Researcher: The target is the mycothiol-dependent maleylpyruvate isomerase metal-binding domain-containing protein from Actinomycetota.

Target sequence: MTAYARGAALFRAATADLSAPELVLTVPSCPGWTISDVVTHVADNHAAVLAQAGIVSDSADLLATYEEHLTRQPRALIDALELTLHAWDVARARGMRADLDDVVLDFLTAFAVDAGEQLYLDGAFDMILVGAEEDRQTRVLALYGRAA

Starting minibinder: RRVRAVFFTLRLRRDADGEVVELKVLAMYEESEADRAAGRSAPRPIWILFGIGDDAREVIVDGTFEEIAERVLEVVRRELPGYTVLSSTSRPLR

Folding the sequences together gives this model.
């Protein structure tokens, strides 16, 4: 299973059965955004990437279309990262916890280490350090500015 | 409190075949307000992260900020016993 496939599965689970009242909940980890904004952002990004790749599909399921055609390209790791982090963002806003297993946490950790300073210089992420006694998921999410 | 992070690039030689690889390591130390006021650091957890292939390793060890490079080398040698560290360069996160 690719990193994209794992991120997509997490995002589908986090957004499953969203109600109209939930769509207007604010997302604490994405200041100024509602859950609707996060979902729209993900959809807009996927539509743009598919269009740039010249992929035409009559399916409304953009994640499935992406996974069918694009998981081998380098961009897929970035899109996997965003799906994974936004799954957690949405789950937290709903009062749920997205449990990230060790394979996903390894991906997040490796991505941050490999990106190095670049992850932080463009203002995309702020690093937070939480206490060493926190669980692994909390420590890894803090690399991306996410706090419980 | 304040995170003090240092990005390391190590060159390692794999002992079995002599192949030289690059290893990136992220090391993080939490500085307290008292440490900053005193102009020195106390022993605290240092979270050391590095990737190996598609996997990641994380190790938490005690040390001061001034010891961070030494702790990184100790951890890498322990975690990668079939490698020899050839060089280390680092750059702190501003």
């Amino acid at each position: 299973m690719t990193a994209y496939a794992r991120g997509a599965a997490l995002f589908r689970a986090a957004t499953a059965d969203l109600s109209a009242p939930e769509l207007v909940l604010t997302v604490p980890s994405c200041p100024g955004w509602t859950i609707s904004d996060v979902v729209t952002h993900v959809a807009d990004n996927h539509a743009a990437v598919l269009a740039q790749a010249g992929i035409v599909s009559d399916s409304a399921d953009l994640l499935a279309t992406y996974e069918e055609h694009l998981t081998r390209q380098p961009r897929a790791l970035i899109d996997a990262l965003e799906l994974t982090l936004h799954a957690w963002d949405v789950a937290r806003a709903r009062g749920m916890r997205a449990d990230l297993d060790d394979v996903v946490l390894d991906f997040l950790t490796a991505f941050a280490v490999d990106a190095g300073e670049q992850l932080y210089l463009d203002g995309a992420f702020d690093m937070i350090l939480v206490g060493a006694e926190e669980d692994r998921q909390t420590r890894v999410l803090a690399l991306y500015g996410r706090a419980a | 409190r304040r995170v003090r992070a240092v990005f390391f690039t190590l060159r390692l030689r794999r002992d079995a075949d002599g192949e030289v690889v690059e290893l990136k390591v992220l090391a993080m130390y939490e500085e307290s307000e008292a440490d900053r006021a005193a102009g020195r650091s106390a022993p605290r957890p240092i979270w050391i992260l590095f990737g190996i292939g598609d996997d990641a390793r994380e190790v938490i060890v005690d040390g001061t900020f001034e010891e961070i490079a030494e702790r990184v080398l100790e951890v890498v040698r322990r975690e990668l016993p079939g490698y020899t560290v050839l060089s280390s360069t680092s750059r702190p996160l501003r």

Modeller: Every structure here, and every gain, loss or lack of change in binding, is computed rather than measured.

Researcher: Would you keep the binder's W47->E edit or drop it?

Modeller: Either way; predicted binding hardly shifts. On strand 3, tryptophan lies against the target's R139, V140 and L143, whereas glutamate forms a salt bridge with R139. The charge pairing may offset the lost packing. The starting design remains the template, the best so far and the base for each edit.

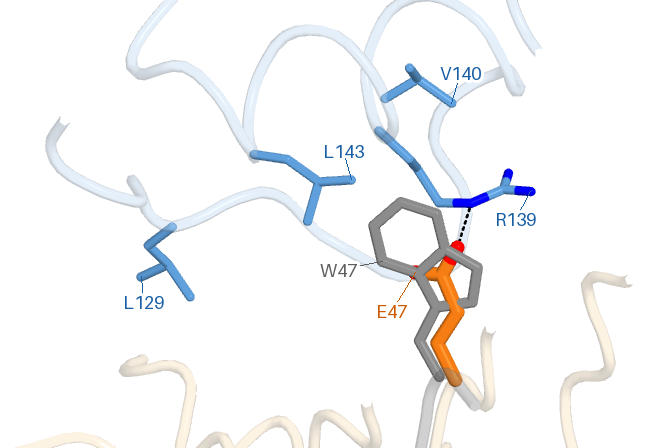
W47->E beside target L129, R139, V140 and L143, with the old side chain gray, the new one orange and target residues blue. The close-ups each come from a single predicted structure, whose polar contacts are dashed; the text follows the consensus of the predictions, so the two can differ.

Researcher: Does D35->E weaken the interaction?

Modeller: No, the modelled interaction is essentially unaffected. Neither acid makes lasting contact with the target from this spot on helix 1, so the template keeps D35.

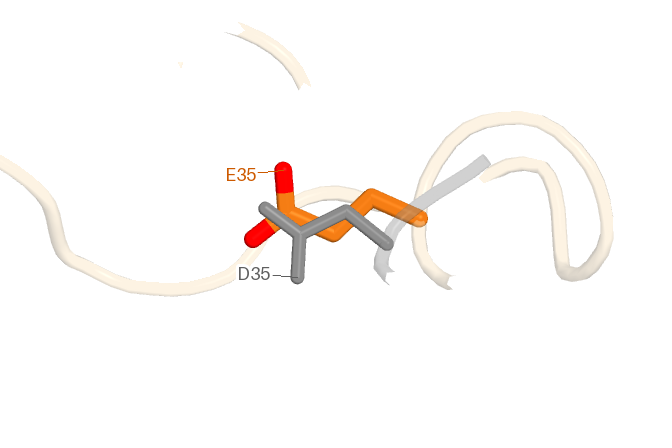
D35->E, with no target residue near enough to draw.

Researcher: Does A5->Y strengthen the binder's hold?

Modeller: No, predicted binding gets far weaker. Alanine on strand 1 sits against target M127, and with tyrosine the binder has no reliable placement. The ring is probably too large for the space.

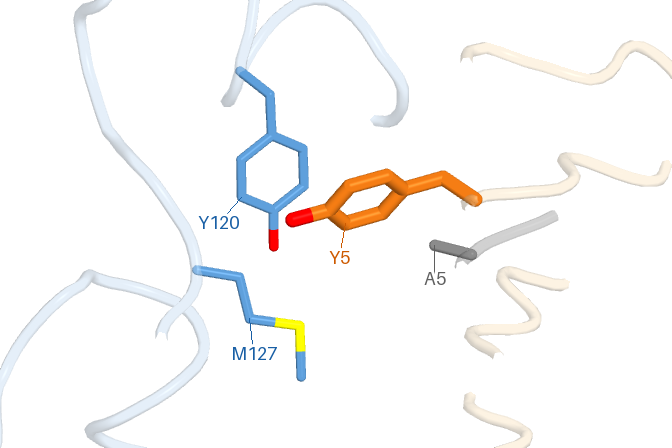
A5->Y beside target Y120 and M127.

Researcher: Would F50->L help or hurt?

Modeller: Neither, really, in the predictions. Phenylalanine on strand 3 only grazes target V113. Leucine makes no persistent contact, while the binder's neighbouring L49 picks up V113. F50 stays.

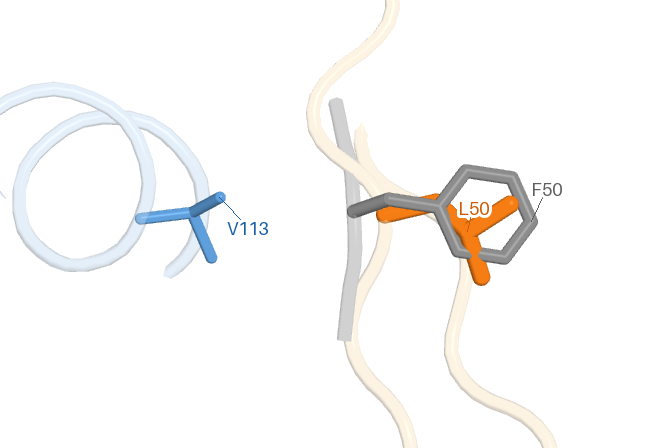
F50->L near target V113.

Researcher: What's the verdict on F7->W?

Modeller: Unfavourable, with much weaker computed binding. Phenylalanine on strand 1 rests on the target's G116, E117 and Y120. Tryptophan trades Y120 for V113, and binder A5 loses target M127, suggesting that the larger ring disturbs the fit nearby.

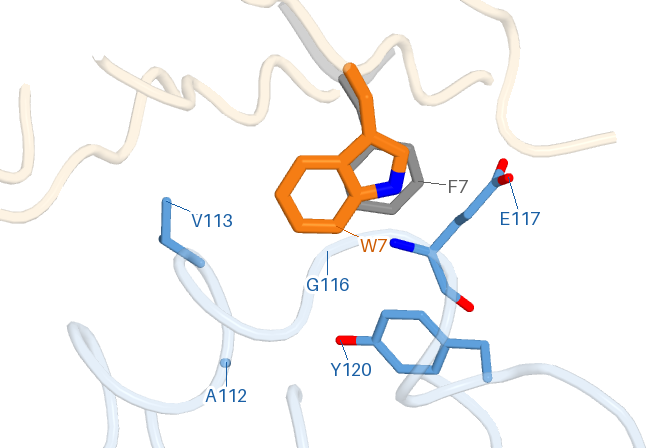
F7->W among target A112, V113, G116, E117 and Y120.

Researcher: Choose one label for R1->M: beneficial, detrimental or neutral.

Modeller: Neutral, as predicted binding goes. The terminal arginine skims the target's L129 and G131. Methionine settles against L129, but that seems to add little at the chain's end, and it isn't carried forward.

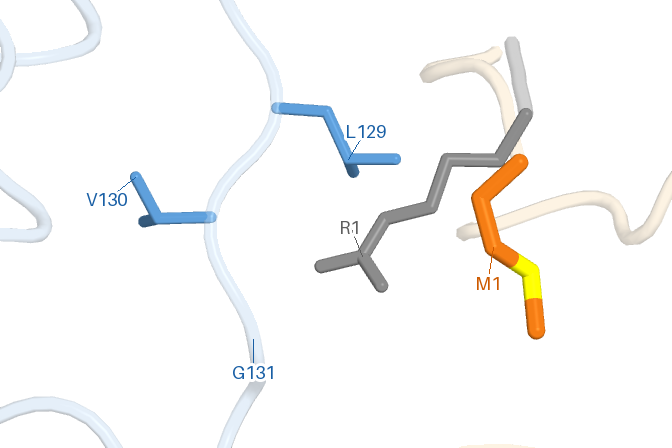
R1->M near target L129, V130 and G131.

Researcher: Would you keep F7->I or drop it?

Modeller: Drop it; predicted binding suffers badly. Phenylalanine covers the target's G116, E117 and Y120, while isoleucine yields no dependable bound arrangement. Since tryptophan also fares poorly, the site appears to suit a flat ring of phenylalanine's size.

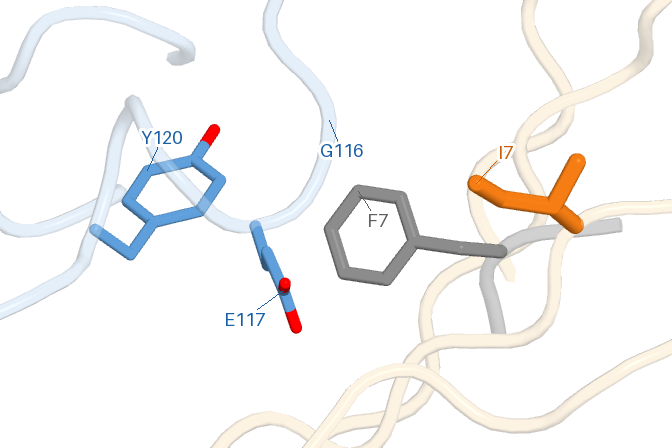
F7->I beside target G116, E117 and Y120.

Researcher: Does D55->N weaken the interaction?

Modeller: No, the modelled interaction tightens. Aspartate on strand 4 puts a negative charge near the target's likewise negative D106. Asparagine is similar in size but uncharged, and only brushes D106, so the gain likely comes from relieving repulsion. This design becomes the template.

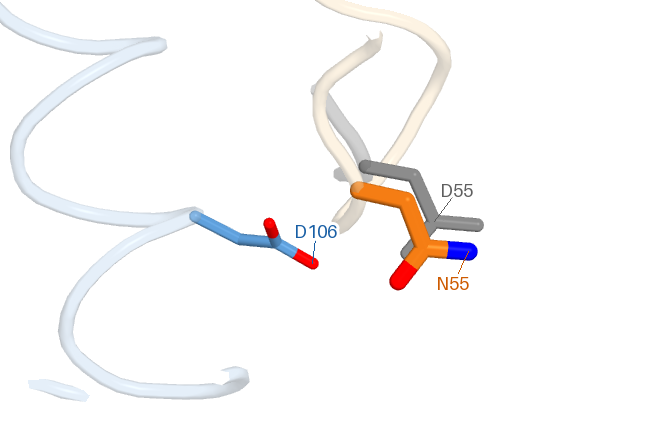
D55->N near target D106.

Researcher: Does L49->K strengthen binding?

Modeller: No, binding is expected to fall sharply. Both side chains reach the target's T109 and L143 from strand 3, though binder P45 loses target A132. The contacts alone hardly explain so large a drop; burying a charge beside L143 may be the cost.

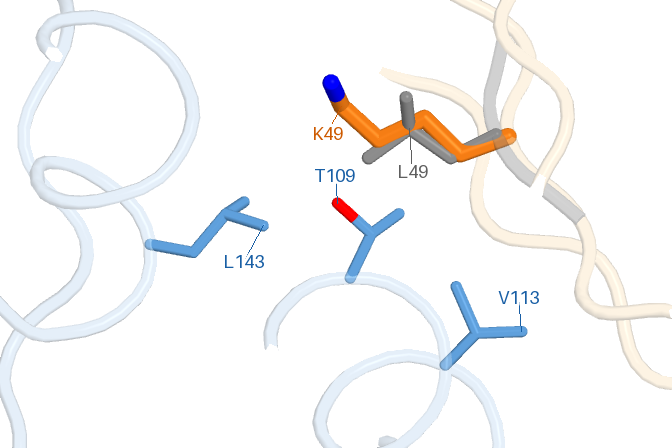
L49->K among target T109, V113 and L143.

Researcher: Would W47->V help or hurt?

Modeller: Neither, by the computed result. The template's tryptophan leans on target R139, while valine just grazes target A132. Binder V3 also loses its contact with target M127, and binder E30 comes near the like-charged target E133. W47 stays, though the glutamate and valine designs both suggest its ring is dispensable.

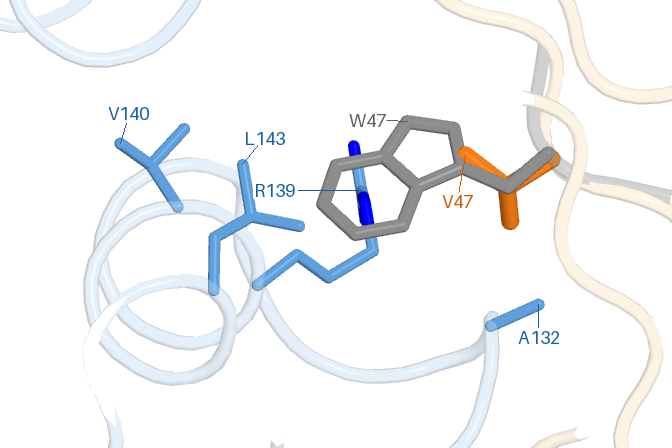
W47->V near target A132, R139, V140 and L143.

Researcher: What's the verdict on A5->V?

Modeller: Unfavourable, with weaker predicted binding. Valine meets target M127 as alanine does, but binder V3 no longer reaches that methionine. The branched side chain may hold the strand away from it.

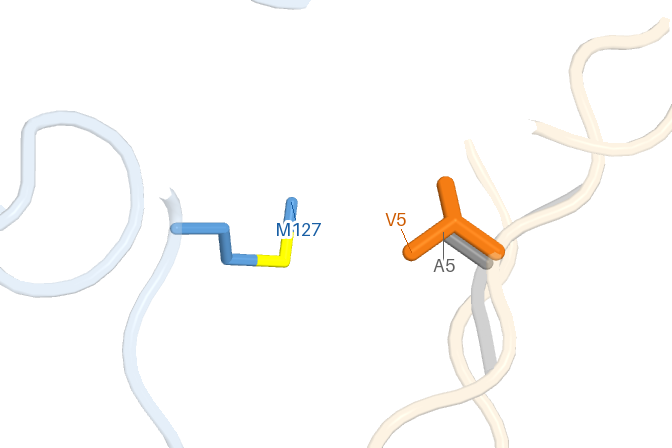
A5->V beside target M127.

Researcher: Is E30->N beneficial, detrimental or neutral?

Modeller: Beneficial, in the predictions. On strand 2, asparagine preserves glutamate's contact with target L129 and adds a hydrogen bond to the backbone of target V130. An amide can donate hydrogen bonds as well as accept them, which plausibly suits this loop. The template now carries N30 and N55.

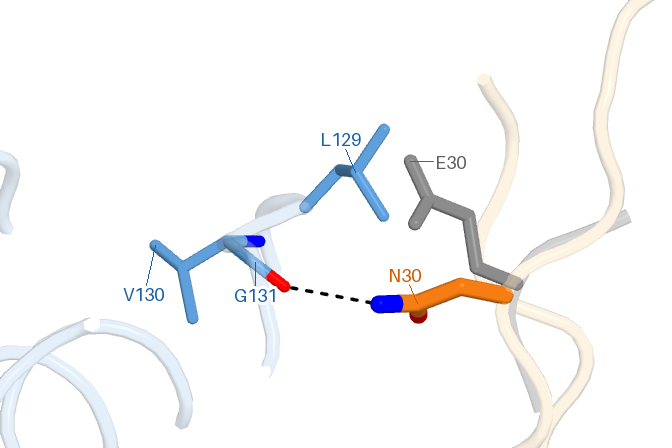
E30->N beside target L129, V130 and G131.

Researcher: Would you keep R2->M or drop it?

Modeller: Either way; computed binding stays about level. Both residues merely skim target L129 from strand 1, so the template retains R2.

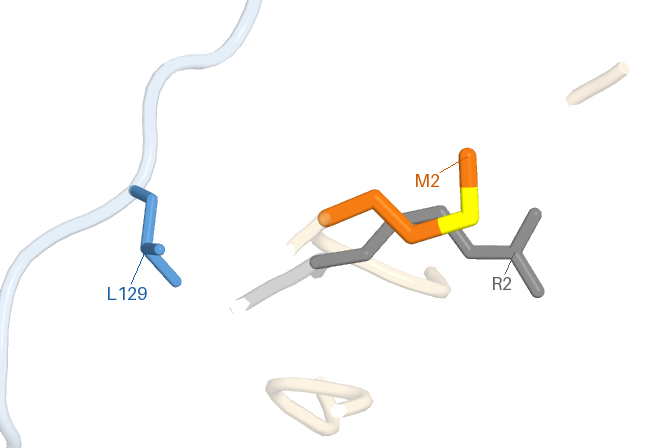
R2->M near target L129.

Researcher: Does A5->R weaken the interaction?

Modeller: Yes, it greatly weakens the modelled interaction. Arginine still touches target M127, but binder L26 loses its own contact there. A long, charged side chain probably crowds a spot where alanine fits snugly.

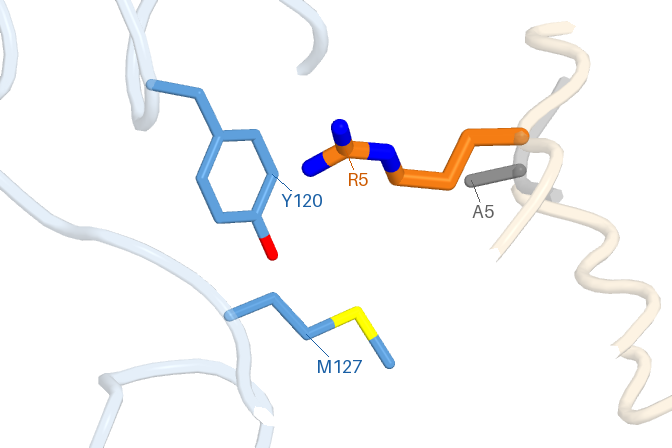
A5->R beside target Y120 and M127.

Researcher: Does L26->W strengthen the binder's hold?

Modeller: No, predicted binding gets much weaker. Leucine on strand 2 rests against target M127, and tryptophan additionally reaches A112, V113, G116, Y120 and L143. The binder's W47, L49 and I60 gain contacts too. However, binder V3 and A5 lose target M127, and binder F7 loses target Y120. The bulky ring seems to displace strand 1 contacts that matter more than the new ones.

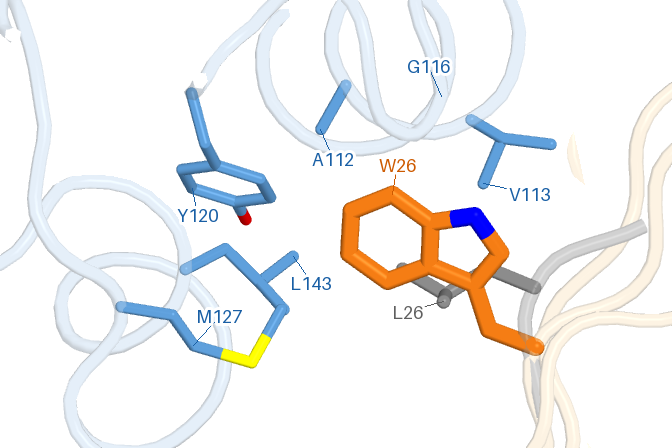
L26->W among target A112, V113, G116, Y120, M127 and L143.

Researcher: Would A5->L help or hurt?

Modeller: It is predicted to hurt. Leucine reaches target Y120 as well as M127, and binder K24 gains a salt bridge with target D114, but binder L26 comes off M127. Tyrosine, valine, arginine and leucine all trail alanine, which points to limited room.

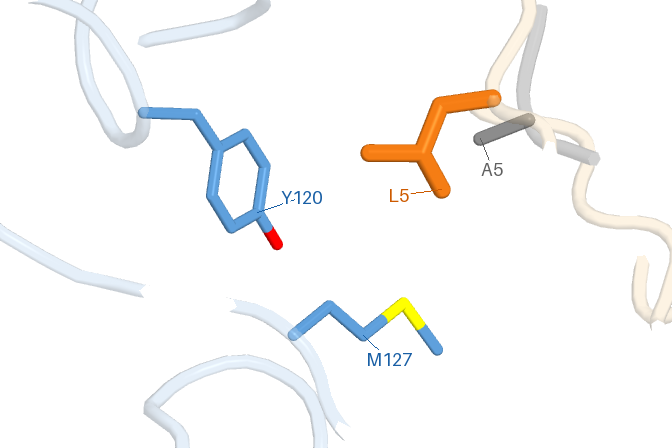
A5->L beside target Y120 and M127.

Researcher: What's the verdict on L49->I?

Modeller: Unfavourable, with weaker computed binding. Isoleucine keeps target T109 but exchanges L143 for V113. Binder W47 shifts from the target's G131 and A132 to L143, and binder A56 loses target D106. Both isomers are hydrophobic, so leucine's shape apparently matters too.

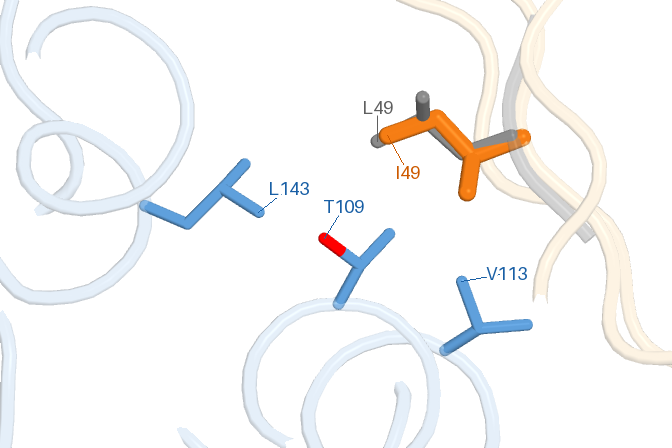
L49->I among target T109, V113 and L143.

Researcher: Choose one label for V3->Q: beneficial, detrimental or neutral.

Modeller: Beneficial for predicted binding. Valine on strand 1 touches the target's M127 and L129. Glutamine gives up M127, keeps L129 and hydrogen-bonds to the backbone of target I128, which likely outweighs the lost packing. This design becomes the template.

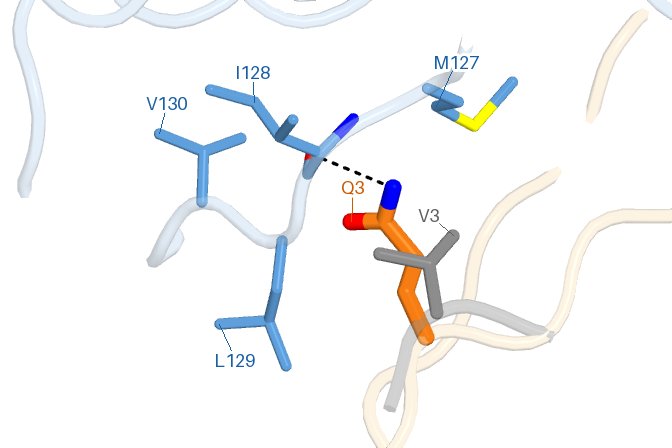
V3->Q beside target M127, I128, L129 and V130.

Researcher: Which design is best overall?

Modeller: The one combining V3->Q, E30->N and D55->N. It is predicted to bind far better than the starting design, and its interface is modelled with confidence.

Final sequence: RRQRAVFFTLRLRRDADGEVVELKVLAMYNESEADRAAGRSAPRPIWILFGIGDNAREVIVDGTFEEIAERVLEVVRRELPGYTVLSSTSRPLR

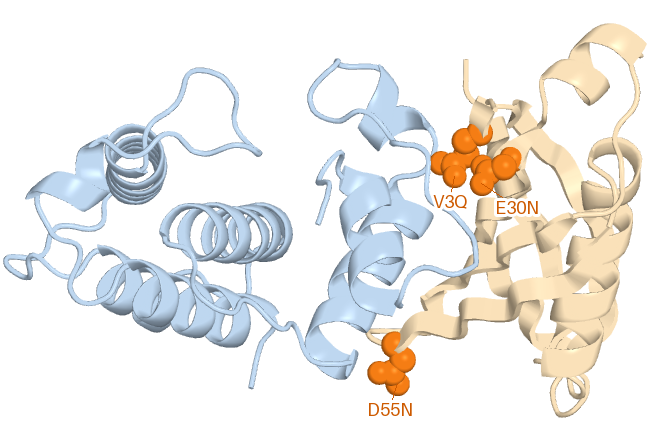
The whole final complex, with the target pale blue, the binder pale orange and side chains that differ from the start as orange spheres.

Researcher: What does this target want from a binder?

Modeller: The predictions favour a closely fitted hydrophobic centre. That means a small A5 and a medium-sized L26 against target M127, phenylalanine at binder position 7 over target G116, E117 and Y120, and leucine at binder position 49 against target T109 and L143. Around it, they favour neutral amides: Q3 and N30 to bond with the target's backbone at I128 and V130, and N55 beside target D106.

Binder M28 also contacts target M127 and L143, while salt bridges join binder E58 to target R136 and R139, and binder R91 to target E117, though no edit tests their worth. The edits at binder positions 1, 2, 35, 47 and 50 make little predicted difference.

On the binder, the predictions argue against extra bulk at 5 or 26, a larger ring or a branched aliphatic side chain at 7, a positive charge or altered branching at 49, and a negative charge at 55.